# A nanobody against the helix and strand edge of ribosome-binding factor A

A surface that mixes charged and nonpolar groups poses a chemical problem: a binder must cover the greasy parts without stripping water from charges that it cannot satisfy. Ribosome-binding factor A from Methanomethylovorans presented such a site, where a helix ran beside the edge of a β-strand and both acidic and basic side chains bordered a hydrophobic patch. The structures and the changes in binding described here all came from computation, not from measurement.

Target sequence: MSTLSPLYDEKLQQIKAILLETFAGEDVRIIRIDLDKRGYSHNSTEIAIGILSRSQGDRKKLIDSMEKIGKINFPYTMDLIDLSRVSESLRAQLLEDGEVWKDWK

Starting nanobody (VHH) sequence: EVQLVESGGGLVQAGGSLRLFCAASGFTLGNYEVAWLRQAPGKRREWVAYIDTDGRPEYADSVRDRFTISRDNAKNTVSLQMNSLKPEDTAIYFCAADSGIVFWIYNGQLNFEHWGQGTQVTVSS

The two are predicted to dock like this:
């Protein structure tokens, strides 16, 4: 797997593993967002992940996953975006060319 | 100026109760989701309780059934009722507010749009 650095890859895989485990029984999509597709550029975000729920989703699971991710101790800025709460046009943009980590059941 | 200010911290005996308040000025807290977080000496900051704009609460497993978060939009405040306190609840307690669309992790820790400065809670054994 080719990336910007081995450390970046290592931490990204750890984040992915936590999210996949936390949402394993949930009917959600988890997408690694292509940073070129964000649509907001004032922030120096280095990792962007979106979660899209069919329903309101489980806010406790979202918060718990972020607490677990916070324990990873990594030097990158990360956004976790609730794609269920963004506008339809922004959602479509953020999903474009994104890497699907988990798809609908 | 936009501010969140915590109050209500102090020293309490194990088994006792405290009520923390988070007051917002310069913005309408009712448009925000609000969390309480805590940081014990030598430990990472952890979330404790969360309340959405509709008033639906969530709690960390360690405080469930002992703590109650509530909001009073007319007073522009959120409160945390802490019952059956234990020495392990000793920490600096922060309130934080966010729109809930983008959650930020900075330097390995959860970050929010607005933060209070914290209030100390000490539970003696």
């Amino acid at each position: 797997m080719s990336t910007l650095s081995p450390l970046y890859d290592e931490k990204l895989q750890q984040i992915k593993a936590i999210l996949l485990e936390t949402f394993a029984g949930e009917d959600v999509r988890i997408i690694r967002i292509d940073l070129d597709k964000r649509g907001y550029s004032h922030n120096s975000t280095e990792i962007a992940i979106g979660i899209l729920s069919r329903s309101q989703g489980d806010r406790k699971k979202l918060i718990d996953s972020m607490e677990k991710i916070g324990k990873i101790n990594f030097p990158y800025t990360m956004d976790l975006i609730d794609l269920s709460r963004v506008s339809e046009s922004l959602r479509a943009q953020l999903l474009e060319d994104g890497e699907v980590w988990k798809d609908w059941k | 100026e936009v501010q969140l200010v915590e109050s209500g911290g102090g020293l309490v005996q194990a088994g006792g109760s405290l009520r923390l308040f988070c007051a917002a000025s310069g913005f309408t807290l009712g448009n925000y989701e609000v969390a309480w977080l805590r940081q014990a000496p030598g430990k990472r900051r952890e979330w404790v309780a969360y309340i959405d704009t509709d008033g639906r609460p969530e709690y960390a497993d360690s405080v469930r059934d002992r703590f109650t978060i509530s909001r009073d939009n007319a007073k522009n405040t959120v409160s945390l009722q802490m019952n059956s306190l234990k020495p392990e609840d000793t920490a600096i307690y922060f309130c934080a507010a966010d729109s809930g669309i983008v959650f930020w992790i900075y330097n390995g820790q959860l970050n929010f749009e607005h933060w209070g400065q914290g209030t100390q809670v000490t539970v003696s054994s």

Residues were numbered sequentially along each chain, not by an antibody scheme. All mutations were in the nanobody, and each mutant was compared with the parent, meaning the best design up to that point.

## The paired strands and the basic rim

In the starting model, the binder's third complementarity-determining region (CDR3) lay along the target's strand. Its I101, F103 and I105 formed backbone hydrogen bonds with target D82, L80 and M78, respectively, while CDR2 and the framework met the helix.

The mutant E33Y+F103E ranked worse than the parent. Binder E33, in CDR1, had formed salt bridges with target R59 and R85, and F103 had rested against target R59, L62 and M66. The mutant could not be placed reliably on the target, so its contacts were unknown. Losing either the charge pairing or the aromatic packing could have been responsible.

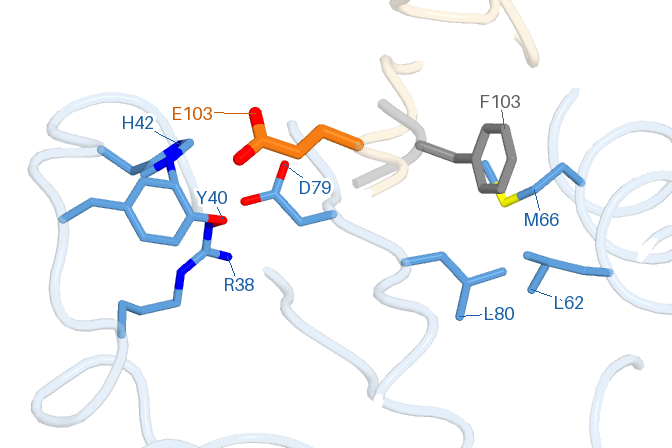
The F103E mutation with target residues including L62, M66, D79 and L80; in close-ups, the old side chain is gray, the new one orange and the target's residues blue. Dashes in these pictures mark polar contacts in a single prediction; some don't hold up in repeat predictions, and the text doesn't count them.

With G100R, predicted affinity fell. The backbone of binder G100 had hydrogen-bonded to target R59, and no trustworthy arrangement emerged for the mutant. Arginine may have brought bulk and positive charge too close to R59, or disfavored a backbone shape that glycine adopts easily.

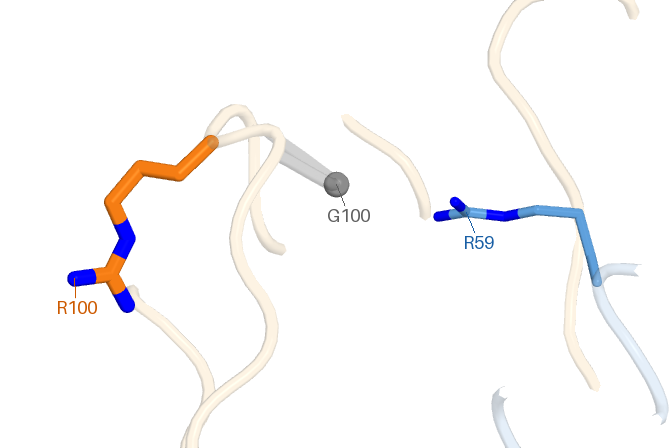
G100R near target R59, with the mutant laid onto the parent's pose.

F103E alone was predicted to bind more weakly. Its binding geometry was uncertain, but it showed that this mutation could lower the ranking without E33Y. A short side chain ending in a carboxylate was probably a poor replacement for the ring that had covered target L62 and M66.

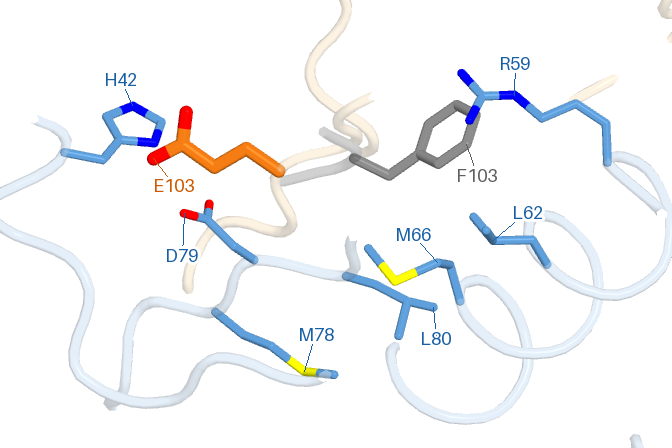
F103E with target residues including R59, L62, M66 and L80.

F103R ranked about the same as the parent, which was retained. Arginine kept the backbone bond to target L80 and the contact with M66, although it no longer packed against target L62 and lay near the like charge of R59. Its long hydrocarbon stem may have partly stood in for the ring, in a way that glutamate could not.

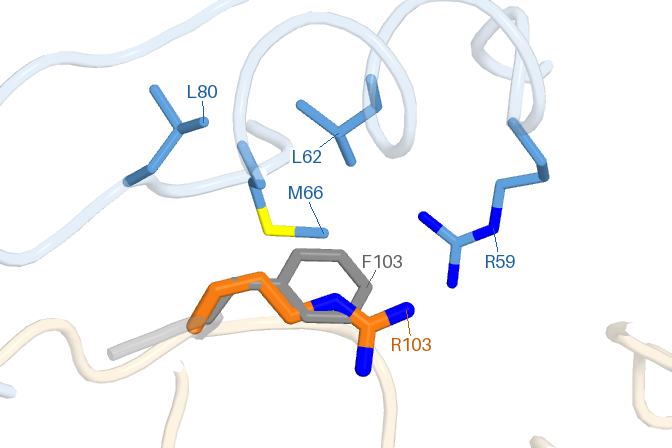
F103R among target R59, L62, M66 and L80.

The mutation I101A was predicted to be harmful. Binder I101 had paired through its backbone with target D82, and the mutant gave no dependable model of the complex. Alanine can make the same hydrogen bond, so the cause probably lay in the side chain. Branching at the β-carbon, as in isoleucine, favors an extended strand and also provides surface for packing.

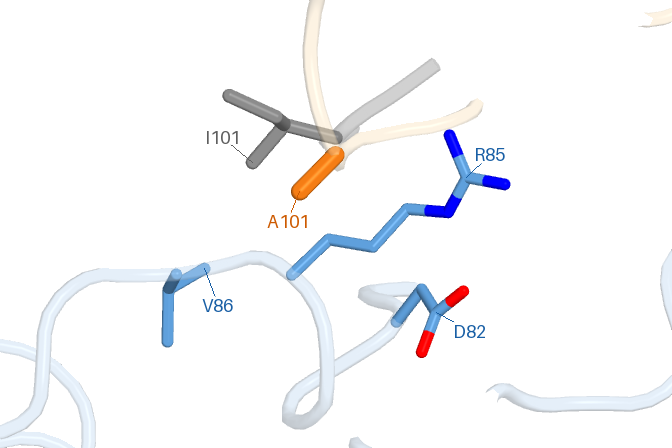
I101A beside target D82, R85 and V86.

E58K, in CDR2, ranked worse. The binder's glutamate had lain against target K60, whereas the position of the new lysine could not be established. Repulsion between the lysines was a reasonable, though unconfirmed, explanation.

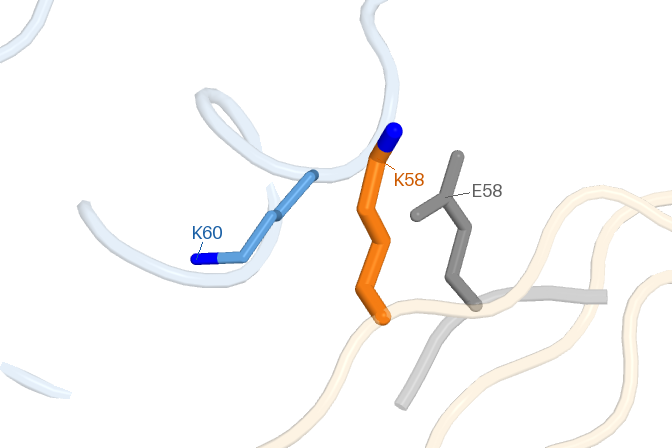
E58K beside target K60.

Predicted affinity dropped with F103P, and the complex was again poorly defined. Proline lacks the amide hydrogen that a strand donates to its neighbor, and it constrains the backbone. It probably disturbed the pairing with target L80 as well as removing the aromatic cover from target L62 and M66.

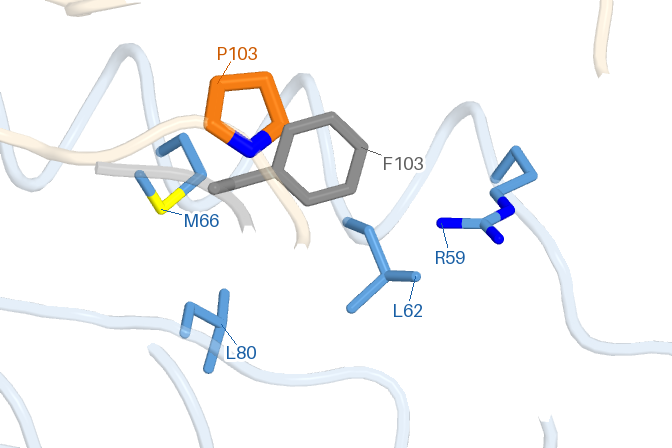
F103P with target R59, L62, M66 and L80.

## CDR3 around target M66, M78 and D79

The I105L mutant was predicted to bind more tightly and became the parent. Isoleucine had touched target M66, I69 and M78; leucine touched M66, I69 and G70 and preserved the backbone bond to M78. Elsewhere, binder F103 gained contact with target I63, and binder E46 was no longer close to the like charge of target E67. Since the side chains are isomers, the benefit presumably came from shape, with the branch moved outward to where it better fitted the helix.

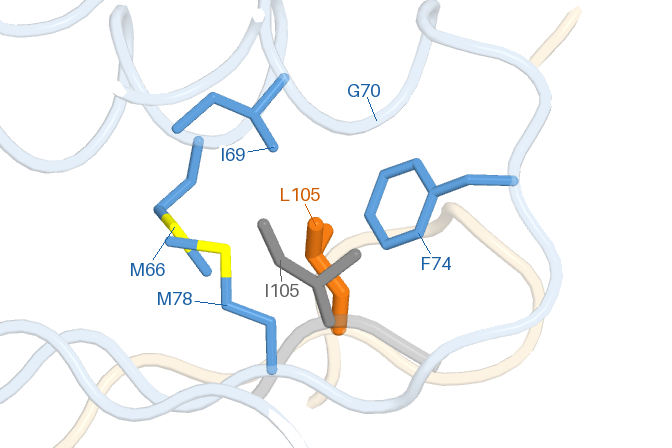
I105L with target M66, I69, G70, F74 and M78.

W104R ranked far better and was carried forward alongside I105L. Tryptophan had leaned on target H42 and D79, whereas arginine formed salt bridges with the target's E46 and D79. Binder L105 also gained packing against target M78, although binder Y50 lost its hydrogen bond to target R59 and F103 lost touch with target I63. The large improvement suggested that this acidic patch was better served by an opposite charge than by a broad aromatic ring.

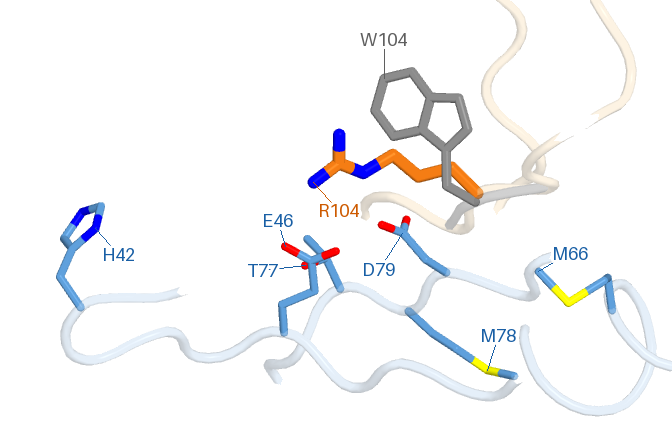
W104R with target residues including H42, E46 and D79.

The pair R104H+L110Y was predicted to bind far more weakly. Histidine, which is mostly uncharged at neutral pH, touched target H42 and hydrogen-bonded to D79 in place of the arginine's salt bridges. Tyrosine kept the leucine's contact with target M66, added packing against E67, and hydrogen-bonded to target E67 and the backbone of I63. Meanwhile, binder W47 lost its contacts with target K60 and D64. Removing the charge was a plausible cause, but the larger residue at 110 might also have unsettled its neighbors, and the effects could not be separated.

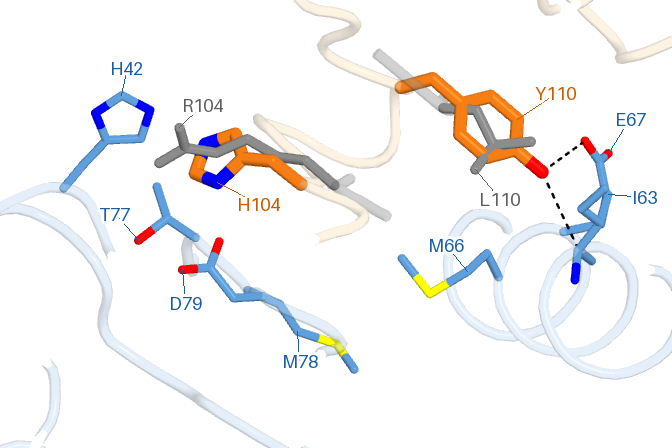
R104H+L110Y with target residues including H42, I63, M66, E67 and D79.

F103W+G108M left predicted affinity essentially unchanged and was not kept. Tryptophan retained the backbone bond to target L80 and packing against R59 and L62, but exchanged target M66 for I63. Binder G108 had only grazed target G70, while methionine lay against both G70 and N73. Either each mutation was tolerated or their effects cancelled.

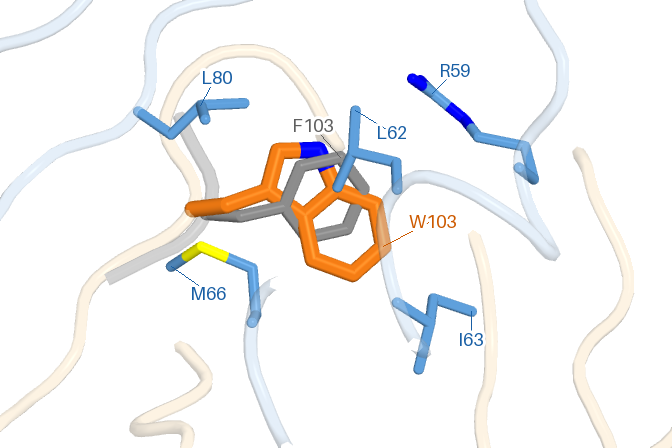
F103W with target R59, L62, I63, M66 and L80.

F103Y ranked worse than the parent. The ring still covered target L62 and M66, the backbone still paired with target L80, and packing against target R59 gave way to a hydrogen bond. These contacts did not explain the decline. Polarity alone was an unlikely cause, since arginine had been tolerated here in an earlier parent.

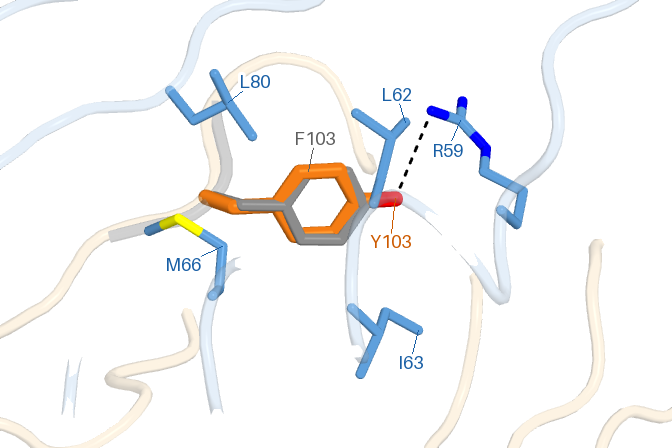
F103Y with target R59, L62, I63, M66 and L80.

Predicted affinity rose with E33D+Y106R, and both mutations passed into the parent. Aspartate, though shorter than glutamate, maintained the salt bridges to target R59 and R85. At binder position 106, arginine kept the tyrosine's contact with target T77 and added a hydrogen bond to the backbone of target M78 and a salt bridge with D79.

Binder R104 gave up its own bridge to target D79, so that carboxylate had in effect changed partners. In addition, the backbone of binder G100 bonded to target R85, and F103 regained contact with target I63. The benefit could have come from the new arginine, from a closer fit around the aspartate, or from both, since neither was tried alone.

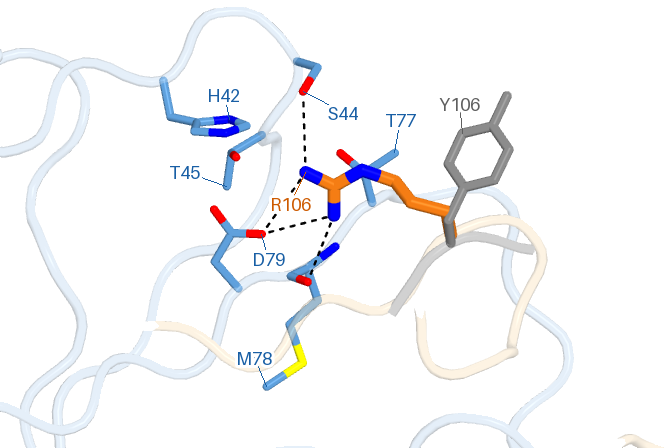
Y106R with target residues including T77, M78 and D79.

## The ends of the target helix

G108N was predicted to be harmless but brought no advantage, so glycine stayed. Where glycine had scarcely reached target G70, asparagine packed against G70 and N73 and hydrogen-bonded to target N73 and the backbone of F74. Binder Y50, however, lost contact with target R59. New hydrogen bonds at the edge of an interface often merely replace bonds to water, which may have been the case here.

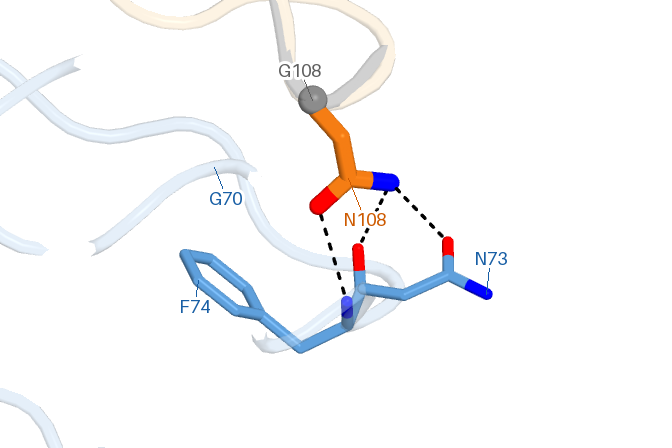
G108N beside target G70, N73 and F74.

The CDR2 mutant Y50M+R56L was predicted to bind more weakly. Binder Y50 had spanned target R59 and I63, but methionine reached only I63. Binder R56 had rested on target Q56, whereas leucine found no lasting partner. The framework contact between binder R44 and target K71 also disappeared. Thinner coverage of the helix and its adjoining loop probably accounted for the result, although the share of each mutation was unknown.

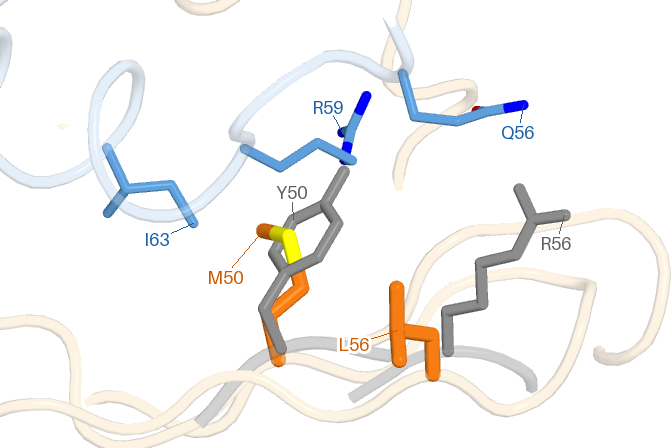
Y50M+R56L with target Q56, R59 and I63.

## Side chains along the strand and their neighbors

I101F+L110H ranked far worse. Phenylalanine preserved the backbone bond to target D82 but lay against target V86 instead of R85, and the backbone of binder S99 lost its bond to R85. Binder L110 had packed against target M66 and E67 in this parent; histidine kept the former contact and hydrogen-bonded to the latter.

A restored salt bridge from binder R104 to target D79 and a hydrogen bond from binder Y50 to target R59 did not compensate. A ring at 101 may have fitted poorly near R85, or a polar group at 110 may have been ill suited to M66.

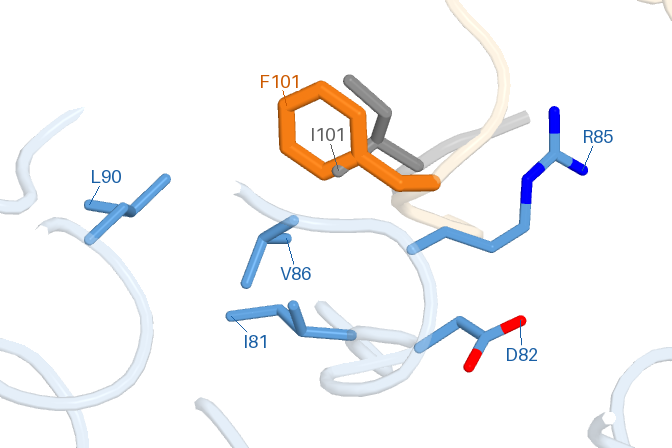
I101F with target I81, D82, R85, V86 and L90.

I101V made little difference to predicted affinity, and the parent stood. Valine reproduced the isoleucine's backbone bond to target D82 and its packing against R85, although binder G100 lost its bond to that arginine. Taken with the earlier alanine mutant, this suggested that a β-branched side chain mattered more than the extra carbon of isoleucine.

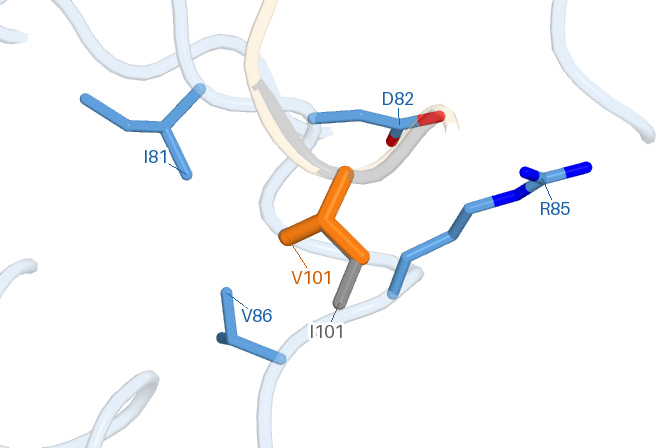
I101V with target I81, D82, R85 and V86.

The mutant E58S+V102T ranked about level with the parent and was not adopted. Serine removed the binder's negative charge from beside target D58, touched D58 and K60, and hydrogen-bonded to the backbone of target R59. Binder R56 also gained contact with target D58. Threonine, similar in shape to valine, made the same contacts with target D79 and I81. Unless opposing effects cancelled, neither an acid at 58 nor a wholly nonpolar residue at 102 was required.

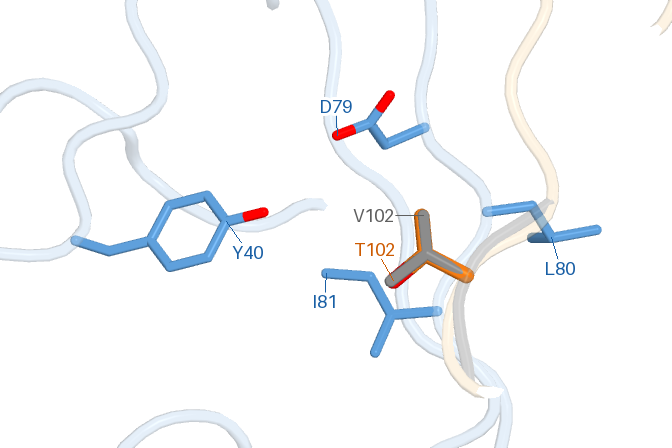
V102T with target Y40, D79, L80 and I81.

## The interface as a whole

The best design carried E33D+W104R+I105L+Y106R. It ranked far better than the starting nanobody, and its interface was predicted with confidence.

Final sequence: EVQLVESGGGLVQAGGSLRLFCAASGFTLGNYDVAWLRQAPGKRREWVAYIDTDGRPEYADSVRDRFTISRDNAKNTVSLQMNSLKPEDTAIYFCAADSGIVFRLRNGQLNFEHWGQGTQVTVSS

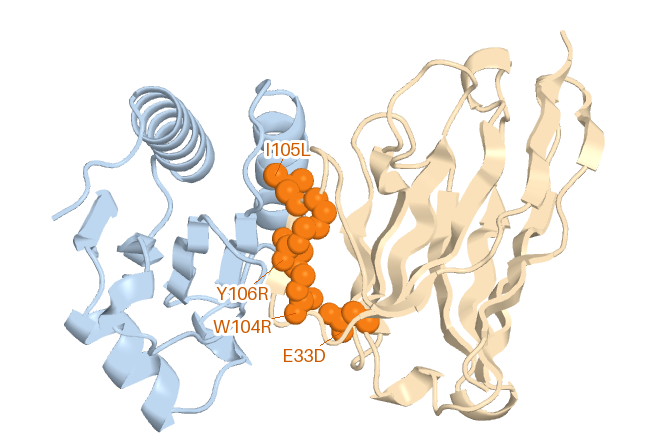
The whole final complex, with the target pale blue, the binder pale orange and the side chains that differ from the start shown as orange spheres.

The predictions favored a binder whose CDR3 paired with the target's strand through the backbones of positions 101, 103 and 105. Position 101 suited a β-branched residue, either isoleucine or valine. Phenylalanine at 103 covered target L62, I63 and M66, and no replacement surpassed it, although arginine was tolerated, as was tryptophan together with G108M. Leucine was preferred to isoleucine at 105, against target M66, I69 and M78.

Around this core, the predictions favored complementary charges: an acid at binder position 33 for target R59 and R85, and arginine at 104 and 106 on the side of target D79. W104R gave the clearest gain from a single mutation, even though R106 held the bridge to D79 in the final model. Binder W47, Y50 and L110 covered the helix, and binder D61 paired with target K60, while extra contacts from position 108 brought no evident return.

The substitutions to avoid, on these predictions, were glutamate, proline or tyrosine at 103, alanine at 101, arginine at 100 and lysine at 58, the last two probably because they faced basic target residues. Histidine at 104, phenylalanine at 101, tyrosine or histidine at 110, and the CDR2 changes Y50M and R56L also warranted caution, although each had ranked worse only as part of a pair.